Biochemist: The target is a DUF2141 domain-containing protein from a Saprospiraceae bacterium: MKHLLTTIAIFISLVSFAQTNSLTVTVTNFKNNQGKVMVGIYNGANTFMKKTIYSKVGDIKANTAKVVFENIPDGEFAISLYHDENNNGKLDTGWFGIPKEGYGCSNDAKGNMGPPKYEDAKFQLTDNKSMVIKLN

The starting binder is a nanobody, numbered sequentially along its chain: QVQLQESGGGLVQAGGSLRLSCAASGTIDDDISDGWYRQAPGKQREWVAGIYPDGDTSYADFVKGRFTISRDNAKNTVFLQMNSLKPEDTAVYYCNRSDPFNRGSPDPWGKGTQVTVSS

Modelled complex:
């Protein structure tokens, strides 16, 4: 019993270390290099765009940003991000709640008569992944 | 609920300095953006300075190194050090705090503190 549990723990530990992933998010189509990109990773429909599991603030160079998340376990996630163009640290919205700043989601998820849905943005992370998200 | 209280305003001659404080009460999410804004009579509220969740700071061009934003997380307080003040800096100064990754985040504002810079 004890040796089996020790063996499983060692195996799980080795597998967990070997199964952690990097996630590289390249963001394109910035209108300018002002401000920052705000990148949020979410892991459920009930938390999408409300409570991140991971987040980063990225620098913009040559109308592009690259943000790398390390040590991410296998799982299902969705990304929502936006250009904080005026450096106020929040998504500015205009008339009727329409974003004034560029935003994007994984899978190019776009809302249909509303905000993007987690089900359209979700993806599986099972190995190291690179993705490109184009701001709209 | 989060409440914000600004203090430290007053009357100062051009070239002088003031230090504004913003005390926050209540619980806020793990990711916090703080900002200082100002509104002069007859004008729209404008952003002055910000501090991102990672601690990076940003400033409006019109401060040009005269203002410094800082945050003391232990005291739940945000500061704005204002140096080399000009008459055009006269305004009510507001702090604002939000979670930049929560689109439904409350966007509370303080009541403001008056800064008046005489020529």
């Amino acid at each position: 019993m004890k040796h089996l549990l020790t063996t499983i723990a060692i195996f799980i530990s080795l597998v967990s270390f070997a199964q952690t992933n990097s996630l590289t998010v390249t963001v394109t189509n910035f209108k300018n290099n002002q401000g920052k990109v705000m990148v949020g990773i979410y892991n459920g429909a009930n938390t999408f765009m409300k409570k991140t599991i991971y987040s980063k603030v990225g620098d913009i160079k040559a109308n592009t940003a690259k943000v790398v998340f390390e040590n991410i376990p296998d799982g299902e996630f969705a990304i929502s991000l936006y250009h904080d163009e005026n450096n106020n640290g929040k998504l500015d919205t205009g008339w009727f709640g329409i974003p004034k700043e560029g935003y994007g989601c994984s899978n190019d998820a776009k809302g249909n008569m509303g905000p993007p849905k987690y089900e359209d943005a979700k993806f599986q992370l099972t190995d190291n992944k690179s993705m490109v998200i184009k701001l709209n | 609920q989060v409440q914000l209280q600004e203090s430290g305003g007053g009357l100062v001659q051009a070239g002088g300095s003031l230090r504004l404080s913003c005390a926050a009460s209540g619980t806020i999410d793990d990711d916090i953006s703080d900002g200082w804004y100002r509104q002069a009579p007859g004008k729209q509220r404008e952003w002055v300075a910000g501090i991102y969740p990672d601690g990076d700071t940003s400033y409006a061009d019109f401060v040009k190194g005269r203002f410094t934003i800082s945050r003391d997380n232990a005291k739940n307080t945000v500061f704005l050090q204002m140096n080399s003040l000009k008459p055009e800096d006269t305004a009510v100064y507001y702090c604002n705090r939000s979670d930049p990754f929560n689109r439904g985040s409350p966007d509370p504002w303080g009541k403001g503190t008056q800064v008046t810079v005489s020529s």

Where do they meet?

Structural biologist: All structures and outcomes here are computed, not measured, so real binding may differ. The binder covers target strands carrying Met38, Val57 and Tyr82, and loops spanning Met49 to Thr52 and Asn86 to Leu91.

Biochemist: Each round mutates the best binder so far, our working design. What would you expect from Tyr52Glu and Asn102Val?

Structural biologist: Expect much weaker binding. In CDR2, Tyr52 packs against target residues including Met38 and Val57 and hydrogen-bonds to Asp84 and Asn87, while Asn102 in CDR3 touches target Lys50. The variant cannot be placed reliably, perhaps because glutamate gives up the ring and repels Asp84.

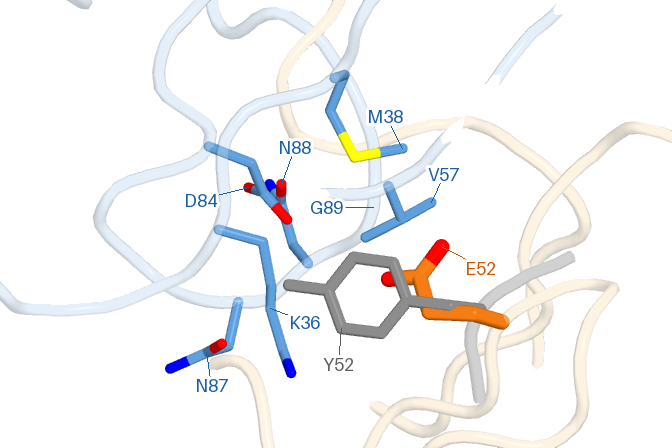
Tyr52Glu is overlaid on the earlier pose, old side chain gray and new orange, with target residues including Met38 and Asp84 in blue. Throughout, dashed lines are the polar contacts of just the one model drawn; the description keeps to bonds found in a majority of the models.

Biochemist: My colleague thinks Asn102Leu with Arg103Ile binds more poorly. Is that true?

Structural biologist: Yes, the prediction agrees. Leu102 only grazes target Lys50. Its neighbor Ile103 keeps arginine's packing against target Leu91, but loses the packing and backbone hydrogen bond with Met49.

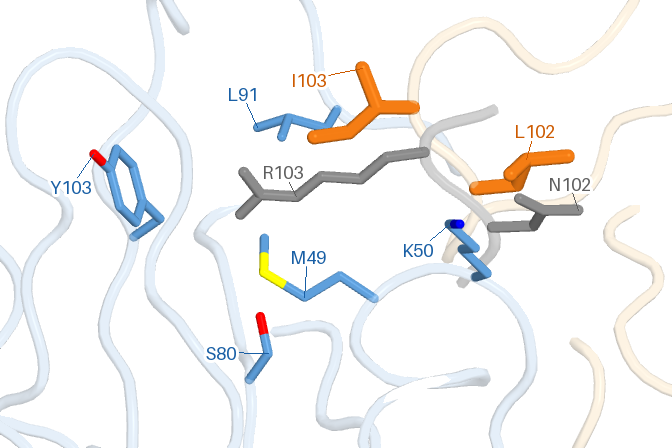
Arg103Ile and Asn102Leu are shown with target Met49, Lys50 and Leu91.

Biochemist: Choose a label for Ser33Tyr with Asn102Asp: beneficial, detrimental or neutral.

Structural biologist: Beneficial, as modelled, and both carry forward. In CDR1, Ser33 hydrogen-bonds to the target backbone at Gly89; tyrosine bonds at Asn87 instead and lies against Asn88 and Gly89. Asp102 still touches target Lys50, whose positive charge may suit it. Either mutation could be responsible.

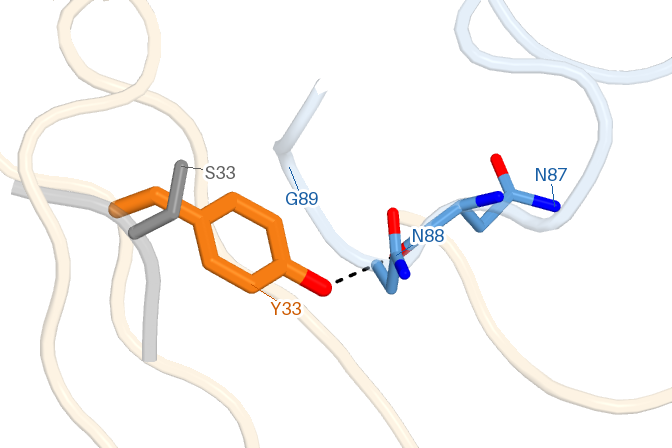
Ser33Tyr is shown with target Asn87, Asn88 and Gly89.

Biochemist: What should I expect from Asp99Tyr and Arg103Ile?

Structural biologist: Expect stronger binding, so both join the working design. Position 99 goes from brushing target Lys50 to brushing Gly89. This time Ile103 preserves the backbone bond to target Met49 and adds packing against Tyr82 and Leu91, a plausible home for a hydrophobic side chain. Its effect may depend on the accompanying mutations.

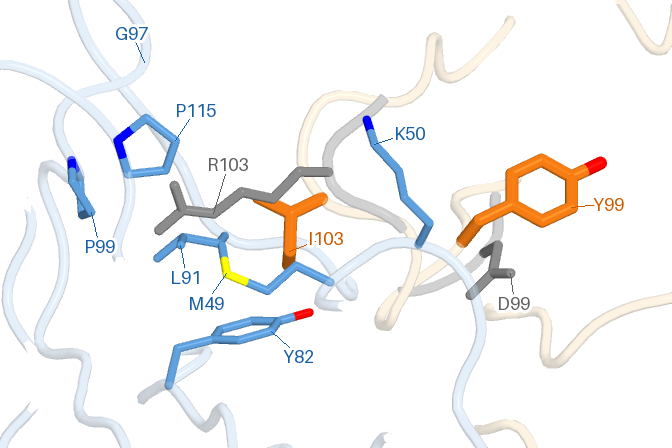
Arg103Ile and Asp99Tyr are shown with target Met49, Tyr82 and Leu91.

Biochemist: Is my colleague right that Asp31Asn, Asp56Ser and Ser98Ala together weaken binding?

Structural biologist: No, predicted binding is stronger, and all three stay. Asn31 keeps a hydrogen bond to target Ser55 and adds one to Thr52. Ser56 gives up a salt bridge with target Lys36, but may relieve repulsion from target Asp59. Ala98 trades hydrogen bonds to the target backbone for packing against Gly89. Their contributions cannot be separated.

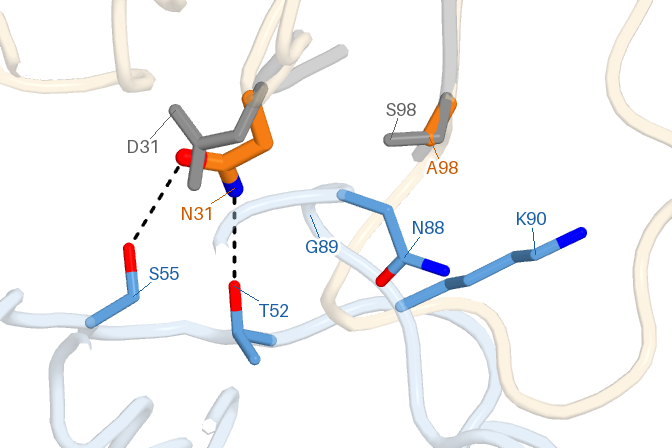
Ser98Ala and Asp31Asn are shown with target Thr52, Ser55 and Gly89.

Biochemist: Which label fits Asn31Pro with Phe101Leu?

Structural biologist: Detrimental, by prediction. Proline lacks the amide that bonds to target Thr52 and Ser55. In CDR3, Leu101 touches the same target residues as phenylalanine, including Met38, Val39 and Gly40, though it may fill the space less well.

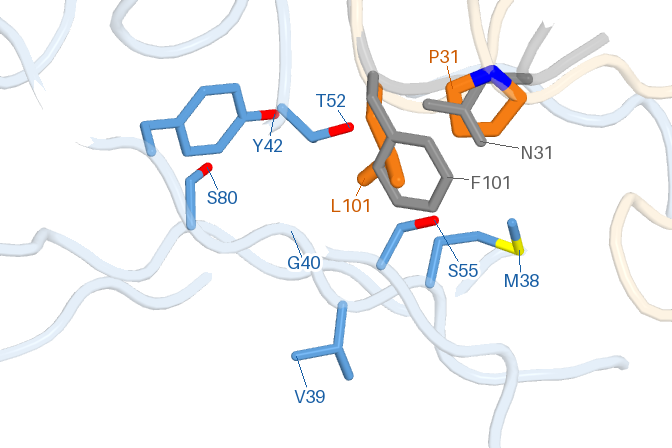
Phe101Leu and Asn31Pro are shown with target Met38, Thr52 and Ser55.

Biochemist: What would Tyr33His and Tyr52Thr do?

Structural biologist: Expect far weaker binding. Both tyrosines hydrogen-bond to target Asn87 and rest against the surrounding surface. Smaller replacements probably cover less of it, but the variant's position is too uncertain to assign contacts.

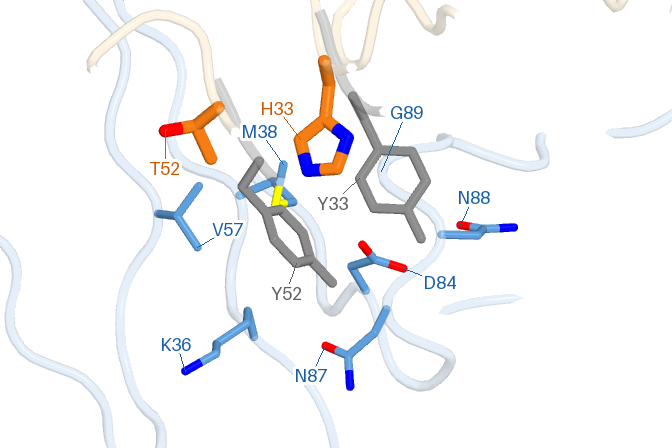
Tyr52Thr and Tyr33His are shown with target Met38, Asp84 and Asn87.

Biochemist: Does the variant with Asp54Glu, Phe101Tyr and Asp102Ile bind more poorly, as my colleague suspects?

Structural biologist: Yes, it is predicted to. Each replacement keeps its predecessor's partners: Glu54 meets target Val57, Tyr101 the patch around target Met38, and Ile102 target Lys50. Those contacts do not explain the decline. Elsewhere, though, binder Tyr52 loses its hydrogen bond to target Asp84, and binder Ile103 comes away from target Tyr82.

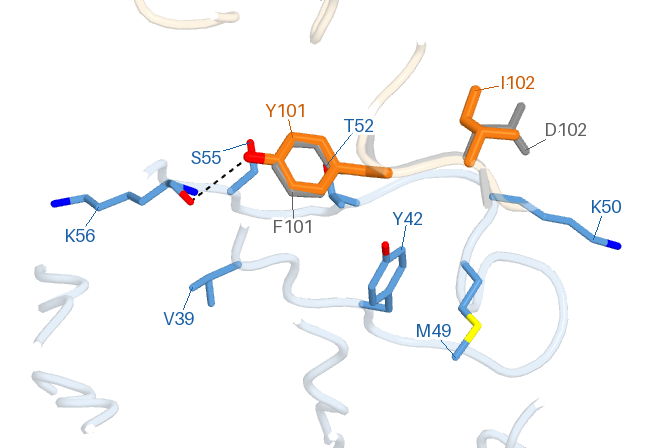
Phe101Tyr and Asp102Ile are shown with target Val39, Tyr42, Lys50 and Ser55.

Biochemist: How would you label Tyr52Ile with Asp107Gln?

Structural biologist: Strongly detrimental in the prediction, with no dependable placement. Isoleucine cannot reproduce tyrosine's hydrogen bonds to target Asp84 and Asn87, and in CDR3, neutral glutamine cannot replace aspartate's salt bridge with target Lys90. Either loss could matter.

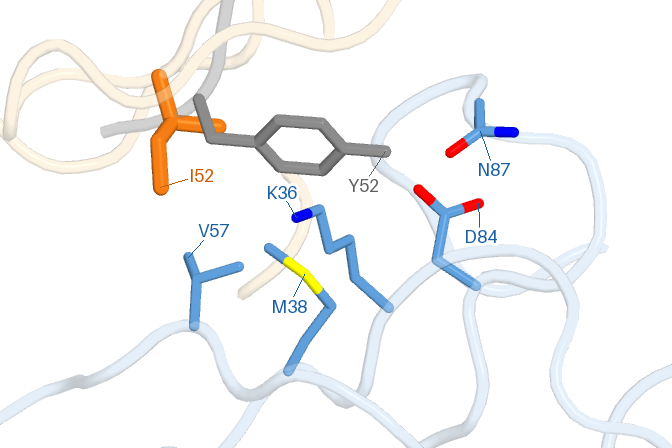
Tyr52Ile is overlaid on the earlier pose with target Met38, Val57, Asp84 and Asn87.

Biochemist: What would you expect from a round with Tyr33Glu and Ser56Gly?

Structural biologist: Expect a large drop in binding. Glu33 loses tyrosine's hold on the target loop from Asn87 to Gly89 and puts a negative charge near target Asp84, which probably repels it. Ser56 only skims target Val57, and glycine makes no lasting contact, although its flexibility could also affect CDR2.

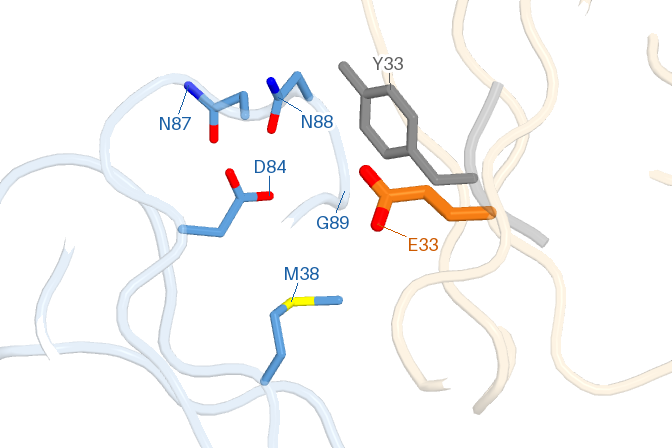
Tyr33Glu is shown with target Asp84, Asn87, Asn88 and Gly89.

Biochemist: My colleague expects poorer binding from Ala98Ser, Tyr99Ala and Phe101Met. Do you agree?

Structural biologist: Yes, modelled binding is much poorer. Ser98 swaps packing against target Gly89 for a hydrogen bond to its backbone, and Ala99 loses tyrosine's light touch there. Met101 still meets target Met38, Val39 and Thr52, but leans on Tyr42 and Tyr82 in place of Gly40 and Ser55. A flexible chain may fit this patch less well than a flat ring, though all three mutations could contribute.

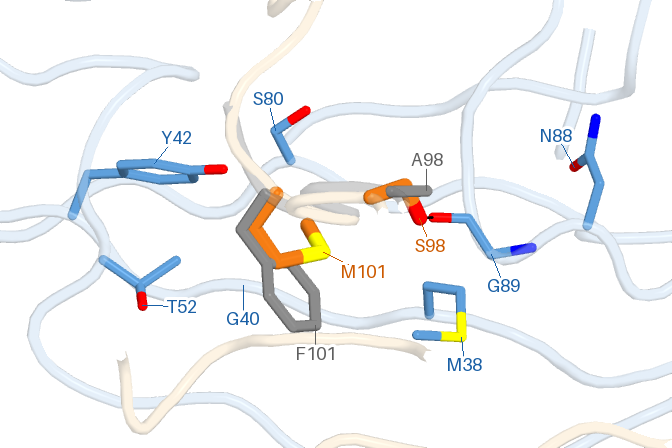
Phe101Met and Ala98Ser are shown with target Met38, Gly40, Tyr42 and Gly89.

Biochemist: Are Asn31Asp, Pro100Ala and Ile103Leu together beneficial, detrimental or neutral?

Structural biologist: Very detrimental, as computed. Asp31 still bonds to target Thr52 but lets go of Ser55. Ala100 keeps the backbone hydrogen bond to target Tyr82, yet lacks proline's packing against Met38 and Gly89. Leu103 loses both the backbone bond to target Met49 and the contact with Tyr82. Without proline's rigid ring, CDR3 may hold its shape less well.

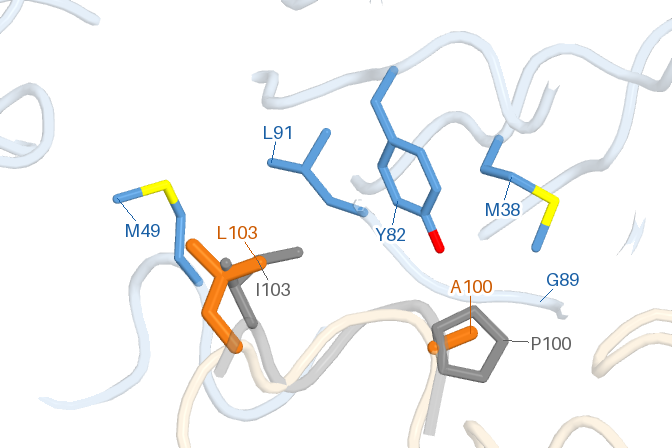
Ile103Leu and Pro100Ala are shown with target Met38, Met49, Tyr82 and Leu91.

Biochemist: What would happen with Pro53Tyr and Ala98Ile?

Structural biologist: Expect much weaker binding. Pro53 in CDR2 just grazes target Met38 and Val57, whereas tyrosine reaches Ser55 and bonds to the backbone of Lys56. Ile98 extends alanine's contact with target Gly89 to Lys90. Meanwhile, binder Tyr52 loses its bond to target Asn87 and binder Ile103 leaves target Tyr82, so the added bulk may make new contacts at the expense of better ones.

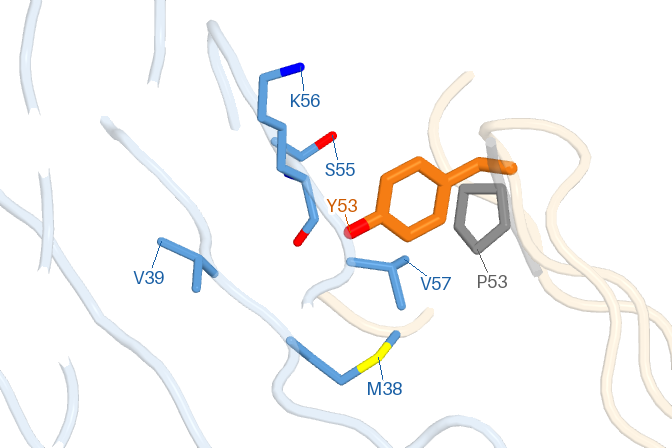
Pro53Tyr is shown with target Met38, Ser55, Lys56 and Val57.

Biochemist: Is it true, as my colleague thinks, that Tyr33Lys with Asp102Met binds less well than the working design?

Structural biologist: Yes, far less well by prediction. Lys33 keeps the hydrogen bond to the backbone of target Asn87 but loses the ring's packing along that loop, suggesting that the bond alone is not enough. Met102 still touches target Lys50, though without a complementary charge. The framework's Trp47 also loses its bond to target Asn87.

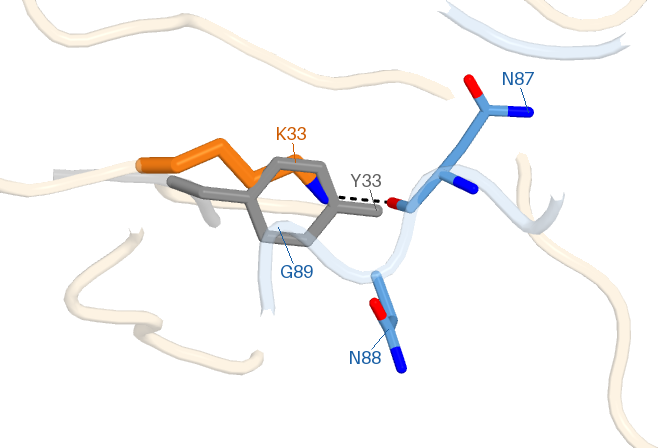
Tyr33Lys is shown with target Asn87, Asn88 and Gly89.

Biochemist: Pick a label for Ser56Tyr, Tyr99Asn and Phe101Glu.

Structural biologist: Strongly detrimental, as modelled. Ser56 and Tyr99 make only glancing contacts in the working design, while Phe101 sits against target Met38, Val39 and Gly40. Putting a charge on that nonpolar patch is probably costly, but the variant has no trustworthy position from which to read new contacts.

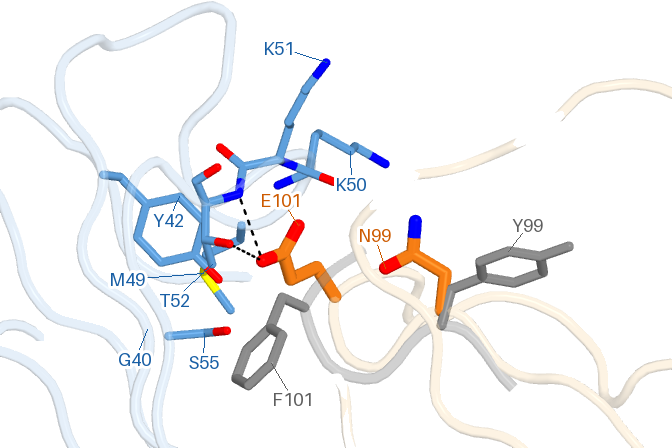
Phe101Glu and Tyr99Asn are shown with target Gly40, Tyr42, Thr52 and Ser55.

Biochemist: What do you expect from Asp54Ser and Ser58Arg?

Structural biologist: Expect binding to fall sharply. In CDR2, Ser54 gives up aspartate's contact with target Val57. Ser58 only brushes target Lys36 and Asn87, whereas arginine presses against Lys36, bringing together two positive charges that probably repel. Binder Tyr52 also loses its bond to target Asp84.

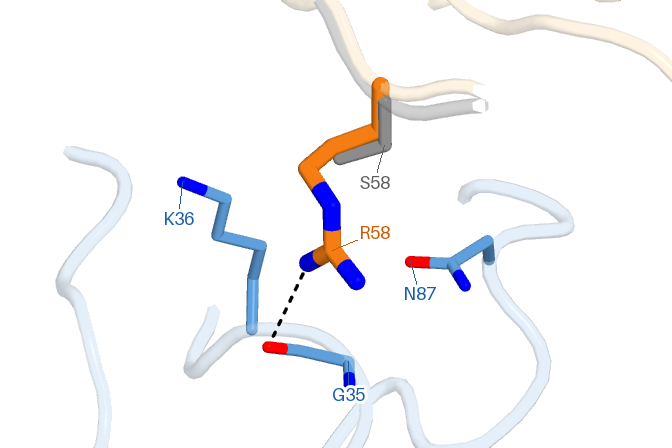
Ser58Arg is shown with target Gly35, Lys36 and Asn87.

Biochemist: Which design comes out best overall?

Structural biologist: The working design from the fifth round, carrying Asp31Asn, Ser33Tyr, Asp56Ser, Ser98Ala, Asp99Tyr, Asn102Asp and Arg103Ile. It is predicted to bind far better than the starting nanobody, and its interface is modelled with confidence. Its sequence is: QVQLQESGGGLVQAGGSLRLSCAASGTIDDNIYDGWYRQAPGKQREWVAGIYPDGSTSYADFVKGRFTISRDNAKNTVFLQMNSLKPEDTAVYYCNRAYPFDIGSPDPWGKGTQVTVSS

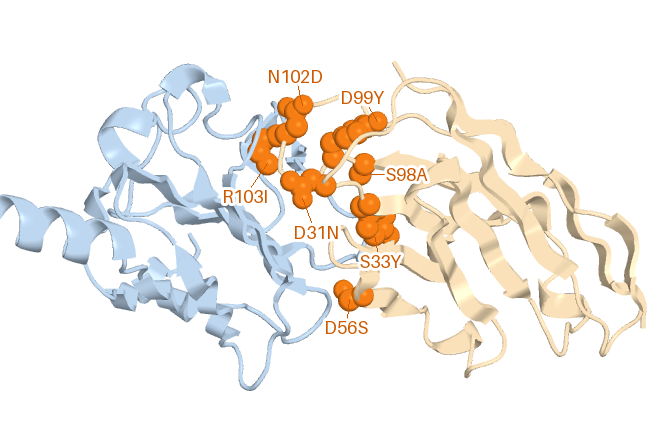
The final complex is shown with the target in pale blue, the binder in pale orange, and side chains that differ from the start as orange spheres.

Biochemist: So what does this target want from a binder?

Structural biologist: The predictions favor three aromatic anchors on the binder: Tyr33 along the target loop from Asn87 to Gly89, Tyr52 lying over target Met38 and Val57 while bonding to Asp84 and Asn87, and Phe101 against the target strand from Met38 to Gly40. Binder Pro100 and Ile103 add nonpolar packing and backbone hydrogen bonds. Around them, the favored design has an amide at position 31 for target Thr52 and Ser55, a small side chain at 98, and aspartates at 102 and 107 beside target Lys50 and Lys90.

The predictions disfavor charged or smaller replacements for the anchors, extra bulk at binder positions 53 and 98, and a positive charge near target Lys36. Every round combines mutations, so each of these preferences is an inference.